# Nanobody mutations against a DUF6993 domain

The target is a DUF6993 domain-containing protein from Micrococcaceae.

Target sequence: MATTSAVESTLKTLAAGNPKPDRETLRAALVSAGIPEANVEVSVSRTPTGLEVDAMEAAALAGESCVMGQIRDGGVVVTVLPVLATGKCFVGDSR

Starting nanobody, numbered sequentially rather than by an antibody scheme: EVQLVESGGGVVQPGGSLRLSCVASRITSSLAFLAWYRQTPGNQRDWLATIIKKDYADYADSVKGRFTVSRDNAKNTVYLQMNSLRPEDTALYYCRDLDGDYWGQGTLVTVSS

Predicted structure:
Amino acid sequence: MATTSAVESTLKTLAAGNPKPDRETLRAALVSAGIPEANVEVSVSRTPTGLEVDAMEAAALAGESCVMGQIRDGGVVVTVLPVLATGKCFVGDSR
Amino acid sequence: EVQLVESGGGVVQPGGSLRLSCVASRITSSLAFLAWYRQTPGNQRDWLATIIKKDYADYADSVKGRFTVSRDNAKNTVYLQMNSLRPEDTALYYCRDLDGDYWGQGTLVTVSS
């Protein structure tokens, strides 16, 4: 799936330089890879204490699917999930 | 395959400024992700900044506020403006195409009195 490859490649490229890119950097990178800006969502998750960023998360809307990408210590993981009933990939502000 | 050539390095006094250039040629695809790194002897190359497309840039904390990345797409050139230089900025500076994993040859910056 071309969107899956684009998301995976993009996140690996960013993590090679800066392993914790901020939300706007994630968004800019995915848009630069050809994903329409309206189809990009970004989020972060934090450790249980909330003091440190645990993972950087991004999603690309592709038809009725969301290509979910996560940057976490040690790598990038990409998963495809159905789009939410809201038409979005993330449930509100996840932190 | 892209070729990257850095230039603009030299000797400068502490507090001074330099502007480095990275000229890209043999471009067969987008150069959407270009980055600057530096390296001192015996150490890994340190990431400094990434420029995405025309003007979006992200910076390492060590250079935020002192270094600025920009590009001129008409000239296929990325710039690193370095201000308020310090002796610890002495290094070999590289540009890198992050997508293709191509590096330039480097340009030397020496900050000394």

Every structure and outcome here is predicted by computation, not measured.

## Step 1: aspartate 58 to serine

The binder's Asp58, in CDR2, hydrogen-bonds to the target's Asn18 and packs against Thr25, but lies near the negatively charged Asp22. What happens when serine removes that repulsion?

Result: The mutant ranks far worse, with no reliable binding pose, so the starting design stays. Serine may be too short to preserve the bond to Asn18.

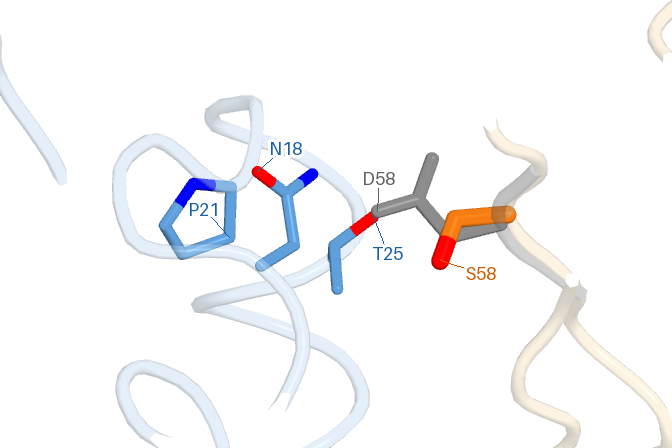
Aspartate 58 to serine, overlaid on the earlier pose, with the old side chain gray, the new one orange, and target Asn18, Pro21 and Thr25 blue. The close-ups each come from a single predicted structure, whose polar contacts are dashed; only those that persist from model to model count as bonds in the text.

## Step 2: phenylalanine 33 to valine, isoleucine 52 to alanine, aspartate 58 to lysine

The binder's Phe33, in CDR1, rests on the target's helical Thr13, Leu14 and Ala29, and its Ile52, in CDR2, also meets Ala29. Can both shrink while position 58 reverses its charge?

Result: The combination is predicted to be severely damaging, and no dependable pose emerges. Lost hydrophobic packing could contribute, but the three effects cannot be separated.

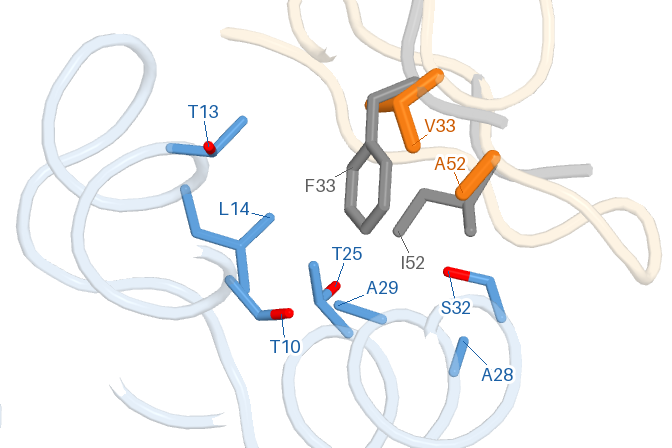
Phenylalanine 33 to valine and isoleucine 52 to alanine, overlaid on the earlier pose near target Thr13, Leu14 and Ala29.

## Step 3: arginine 96 to aspartate

The binder's Arg96, in CDR3, only grazes the target's Ala16. Does charge matter at so marginal a contact?

Result: This mutation is computed to be strongly unfavorable, leaving the binder's placement uncertain. The faint original contact does not explain such a loss.

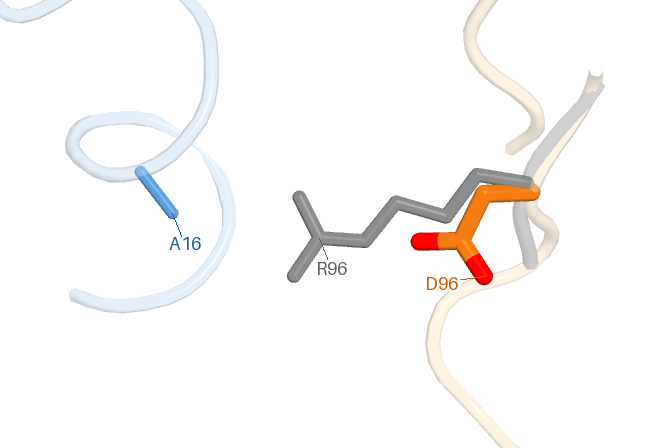
Arginine 96 to aspartate, overlaid on the earlier pose beside target Ala16.

## Step 4: leucine 98 to glutamate

The binder's Leu98, also in CDR3, lies against the target's Thr13. How does a carboxylate fare there?

Result: Glutamate badly underperforms in silico and yields no trustworthy pose. Pressing a charge against the helix probably costs hydration without supplying a partner.

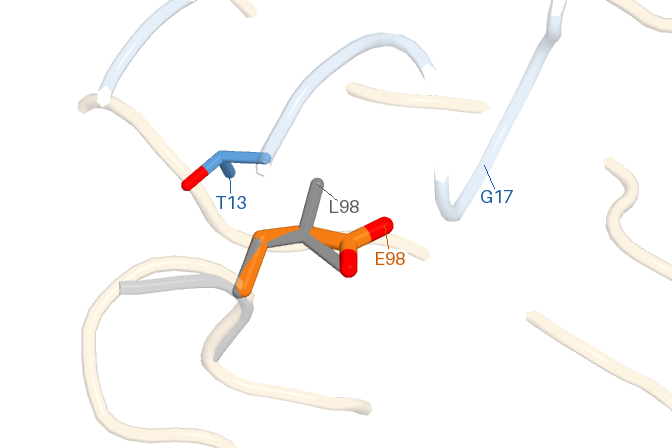
Leucine 98 to glutamate, overlaid on the earlier pose near target Thr13 and Gly17.

## Step 5: aspartate 58 to tyrosine

Could an aromatic ring take over from the binder's Asp58 against the target's Asn18 and Thr25?

Result: Tyrosine is predicted to destabilize the complex greatly, and the pose is unresolved. Since small serine also fares poorly, losing aspartate's particular hydrogen bonding seems a likelier cause than bulk alone.

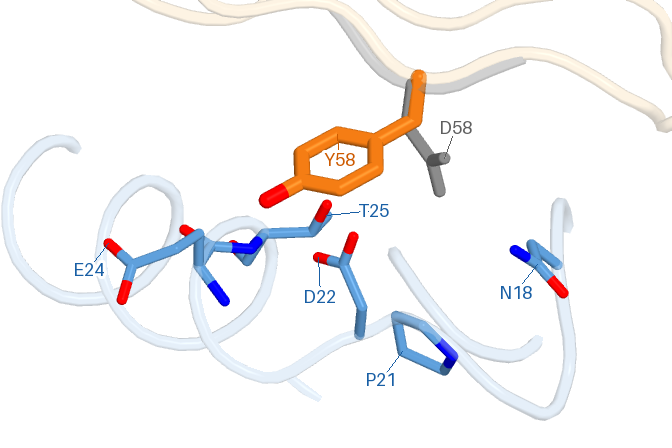
Aspartate 58 to tyrosine, overlaid on the earlier pose near target Asn18, Asp22 and Thr25.

## Step 6: phenylalanine 33 to isoleucine, lysine 53 to glycine, aspartate 58 to serine

The binder's Lys53, in CDR2, leans on the target's Ser32. What follows if it loses its side chain, Phe33 loses its ring over Thr13, Leu14 and Ala29, and Asp58 becomes serine beside Asn18?

Result: The trio ranks far worse and has no credible pose. Serine 58 does that alone, so little can be learned about the other two mutations.

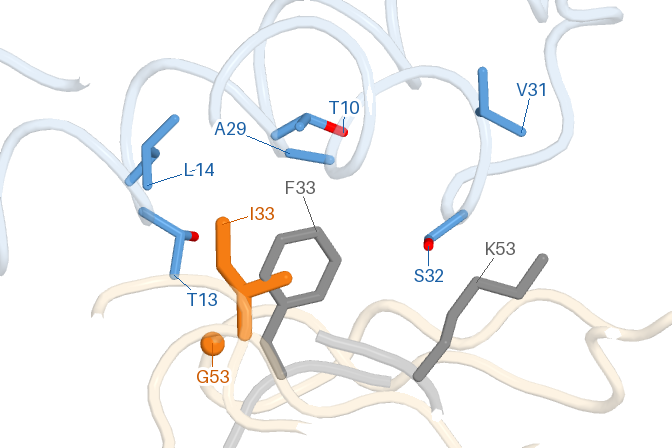
Phenylalanine 33 to isoleucine and lysine 53 to glycine, near target Thr13, Leu14, Ala29 and Ser32.

## Step 7: tyrosine 56 to aspartate

The binder's Tyr56, in CDR2, hydrogen-bonds to the target's Asp22 and to both the side chain and backbone of Thr25, while packing on Thr25 and Ala28. Can a short acid fill this role?

Result: The swap is computed to be highly unfavorable, with no settled pose. Aspartate lacks the ring's reach and packing surface, and may also repel Asp22.

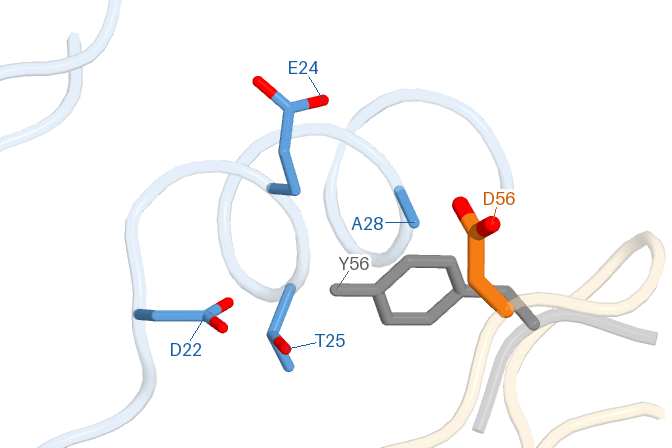
Tyrosine 56 to aspartate, overlaid on the earlier pose near target Asp22, Thr25 and Ala28.

## Step 8: aspartate 58 to alanine

What if the binder presents only a methyl group where Asp58 meets the target's Asn18 and Thr25?

Result: Alanine underperforms heavily in silico, and the binder cannot be placed reliably. Every replacement tried here fits the inference that aspartate's contacts outweigh its repulsion from Asp22.

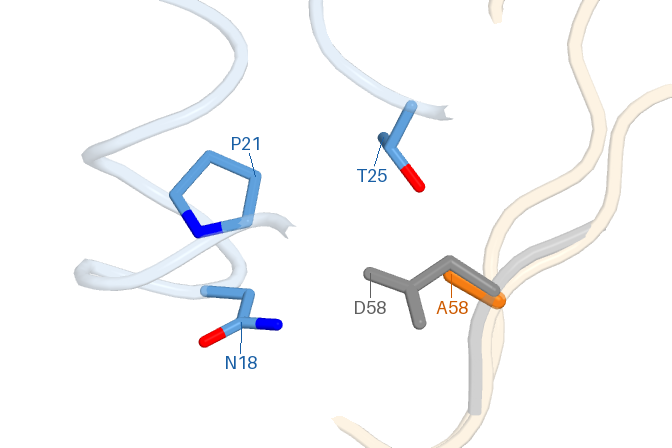
Aspartate 58 to alanine, overlaid on the earlier pose near target Asn18 and Thr25.

## Step 9: alanine 32 to serine, phenylalanine 33 to tryptophan, tyrosine 56 to serine

The binder's Ala32 makes no lasting contact, whereas Phe33 covers the target's Thr13, Leu14 and Ala29, and Tyr56 covers Thr25 and Ala28. Can a larger ring at 33 offset a missing one at 56?

Result: Together these mutations are predicted to be very damaging, and no convincing pose forms. Crowding at 33 and lost contacts at 56 are both plausible causes.

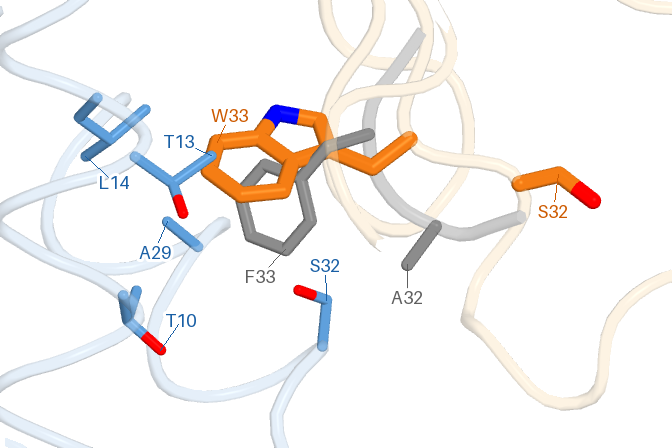
Phenylalanine 33 to tryptophan and alanine 32 to serine, overlaid on the earlier pose near target Thr13, Leu14 and Ala29.

## Step 10: tyrosine 56 to lysine

The binder's Tyr56 hydrogen-bonds to the target's acidic Asp22. Would a positive charge serve there?

Result: Lysine ranks far worse, again without a dependable pose. With both charges faring poorly, the ring and its hydroxyl probably matter more than electrostatics.

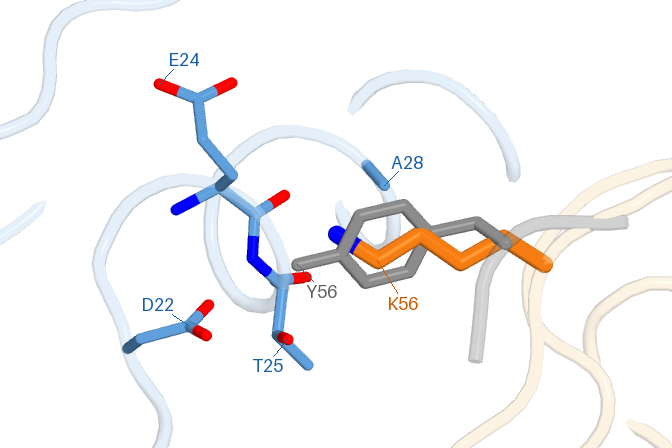
Tyrosine 56 to lysine, near target Asp22, Glu24, Thr25 and Ala28.

## Step 11: leucine 98 to threonine

How does a small, uncharged polar residue do where the binder's Leu98 touches the target's Thr13?

Result: Threonine is predicted to be advantageous, and this becomes the best design so far. It still packs on Thr13. Elsewhere, the binder's Ile52 gains a hydrogen bond involving backbone with the target's Ser32, while Lys53 stops packing there. Unlike glutamate, threonine may preserve the contact without burying a charge.

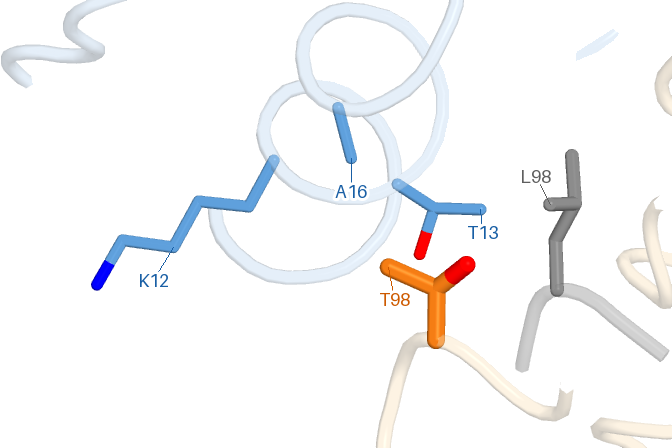
Leucine 98 to threonine, near target Lys12, Thr13 and Ala16.

## Step 12: aspartate 101 to asparagine

In the Thr98 design, the binder's Asp101, in CDR3, has no persistent contact with the target. Does neutralizing it make a difference?

Result: The mutation is predicted to destabilize the complex sharply, leaving no reliable pose, and is dropped. Target contacts offer no explanation.

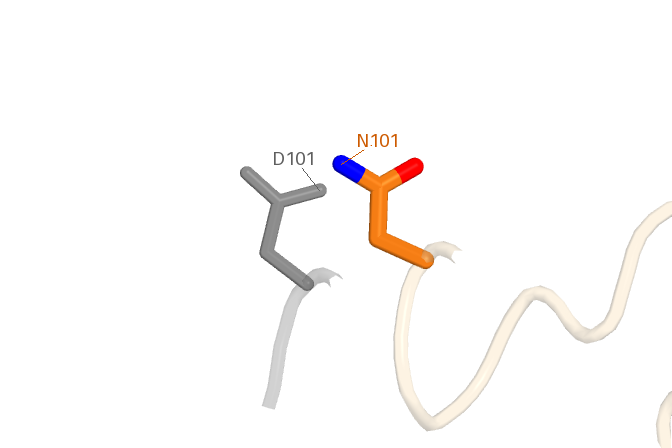
Aspartate 101 to asparagine, with no target residue close enough to draw.

## Step 13: threonine 28 to proline, lysine 53 to glycine, threonine 98 to leucine

The binder's Thr28, in CDR1, makes no steady contact, Lys53 now only brushes the target's Ser32, and Thr98 rests on Thr13. What comes of altering two loop backbones while restoring leucine?

Result: This set far outperforms the best design so far in silico, and all three mutations carry forward. Pro28 has no steady contact and Gly53 skims Ser32, while Leu98 packs on Ala16 and Gly17.

The binder's Tyr37 and Arg96 gain hydrogen bonds to the backbone of the target's Ala16, and Phe33 gains packing on Leu14. Ile52 loses its contact with Ala28 and its bond to Ser32. Proline's rigidity and glycine's freedom may reshape the loops, though neither is tested alone.

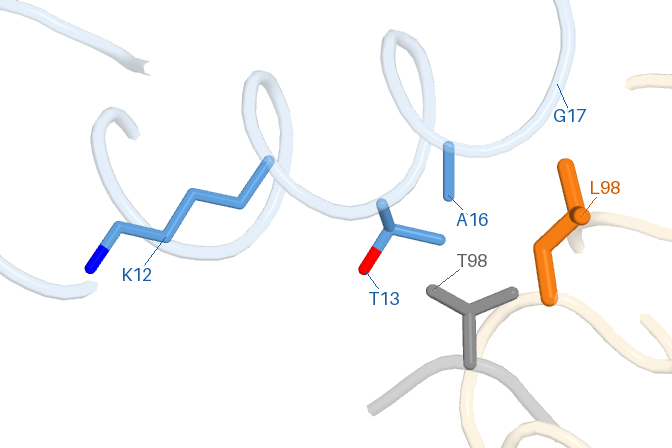
Threonine 98 to leucine, near target Lys12, Thr13, Ala16 and Gly17.

## Step 14: arginine 96 to tyrosine

The binder's Arg96 now hydrogen-bonds to the backbone of the target's Ala16. What does trading it for an aromatic residue do?

Result: Tyrosine is computed to be favorable and joins the best design so far, although it makes no steady target contact. The pose shifts. The binder's Phe33 leaves Leu14 and Ala29 for Ser9, Thr10 and Ala33, and Tyr37 loses its bond to Ala16. The benefit seems to come indirectly from this repositioning, which aspartate in step 3 shows no sign of providing.

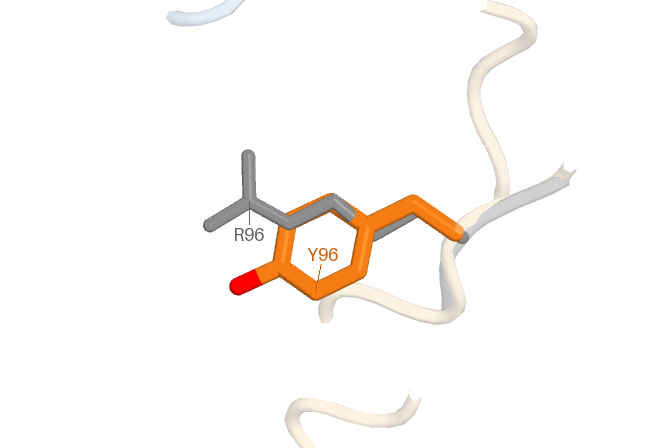
Arginine 96 to tyrosine, with the old binder overlaid on the new pose and no target residue close enough to draw.

## Step 15: leucine 34 to tyrosine

The binder's Leu34, in CDR1, scarcely reaches the target's Thr13. What does a larger side chain do here?

Result: The mutant ranks far worse and is set aside. Tyr34 makes equally little contact, and the binder's Leu98 loses its packing on the target's Lys12. This position usually faces a nanobody's core, so extra bulk may disturb the loops.

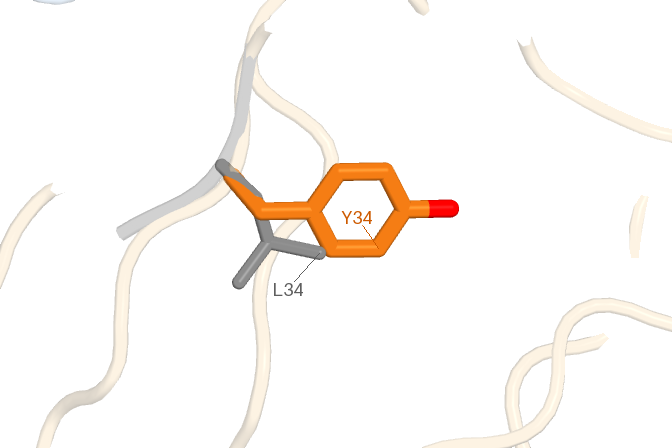
Leucine 34 to tyrosine, with no target residue close enough to draw.

## Step 16: isoleucine 51 to methionine, isoleucine 52 to tyrosine, tyrosine 56 to histidine

The binder's Ile51 just brushes the target's Thr13. Ile52 now nestles among Thr10, Thr13, Leu14 and Ala33, and Tyr56 covers Leu14, Thr25, Ala28 and Ala29. Both also form hydrogen bonds involving backbone with Ser32. How does CDR2 respond to all three mutations?

Result: They are predicted to be severely damaging, with no credible pose, and none is kept. Tyrosine may overfill the space at 52 and histidine may cover too little at 56, but their effects are entangled.

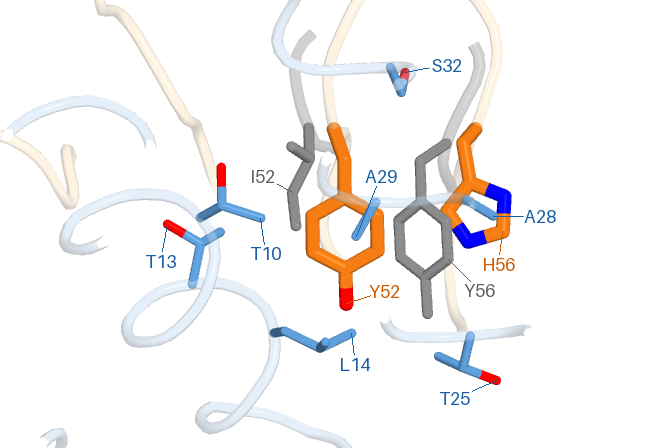
Isoleucine 52 to tyrosine and tyrosine 56 to histidine, overlaid on the earlier pose near target Thr13, Leu14, Thr25 and Ser32.

## Step 17: serine 29 to phenylalanine, phenylalanine 33 to isoleucine, leucine 34 to phenylalanine

The binder's Ser29 has no stable contact, Phe33 lies on the target's Ser9, Thr10, Thr13 and Ala33, and Leu34 grazes Thr13. Can CDR1 carry its rings at 29 and 34 instead?

Result: The variant underperforms greatly in silico, with its pose unresolved. Losing the ring at 33 could be responsible, as could bulk at 34, echoing step 15.

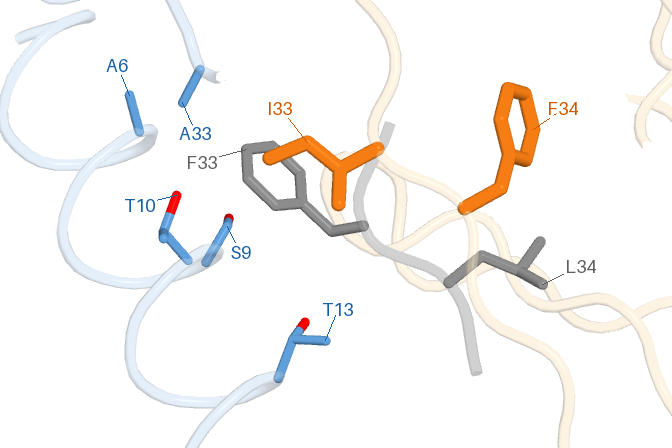
Phenylalanine 33 to isoleucine and leucine 34 to phenylalanine, near target Ser9, Thr10, Thr13 and Ala33.

## What this target wants from a binder

The best design overall comes from step 14 and ranks far better than the start, with a confidently predicted interface. It carries threonine 28 to proline, lysine 53 to glycine and arginine 96 to tyrosine.

Its sequence: EVQLVESGGGVVQPGGSLRLSCVASRIPSSLAFLAWYRQTPGNQRDWLATIIGKDYADYADSVKGRFTVSRDNAKNTVYLQMNSLRPEDTALYYCYDLDGDYWGQGTLVTVSS

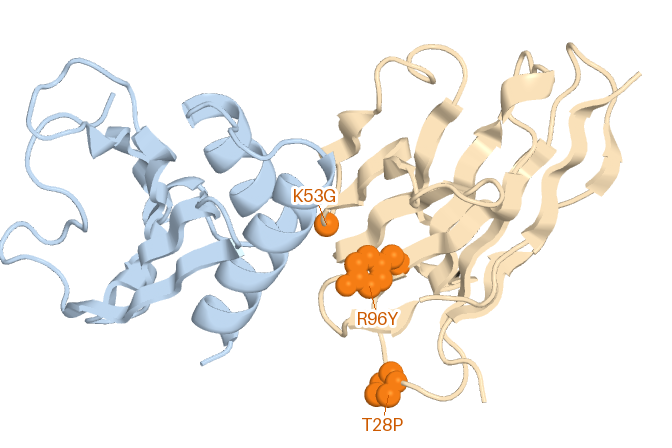
The whole final complex, with the target pale blue, the binder pale orange and side chains that differ from the start as orange spheres.

The predictions favor hydrophobic cover over the target's small helical residues. The binder's Phe33 lays a ring across Ser9, Thr10, Thr13 and Ala33, Ile52 supplies a branched side chain beside Thr13 and Leu14, and Tyr56 spans Leu14, Thr25, Ala28 and Ala29. Positions 33 and 52 are only ever changed in combinations, so their requirements are less certain.

Around this center, the binder's Trp47 covers the target's Ala16 and Gly17, Thr50 meets Thr13, and Leu98 packs on Lys12 and Thr13. Position 98 accepts leucine or threonine, depending on context. Polar contacts complete the interface: the binder's residues 52 and 54 to 56 hydrogen-bond with the target's Ser32, largely through backbone atoms, and Asp99 bonds to Ser9.

The predictions also favor keeping Pro28 and Gly53 together, Tyr96, and the aspartates at 58 and 101, although Asp58 is tested only in the starting design and is not among the final main contacts. They disfavor either charge at 56, an acid at 96 or 98, and a bulky ring at 34.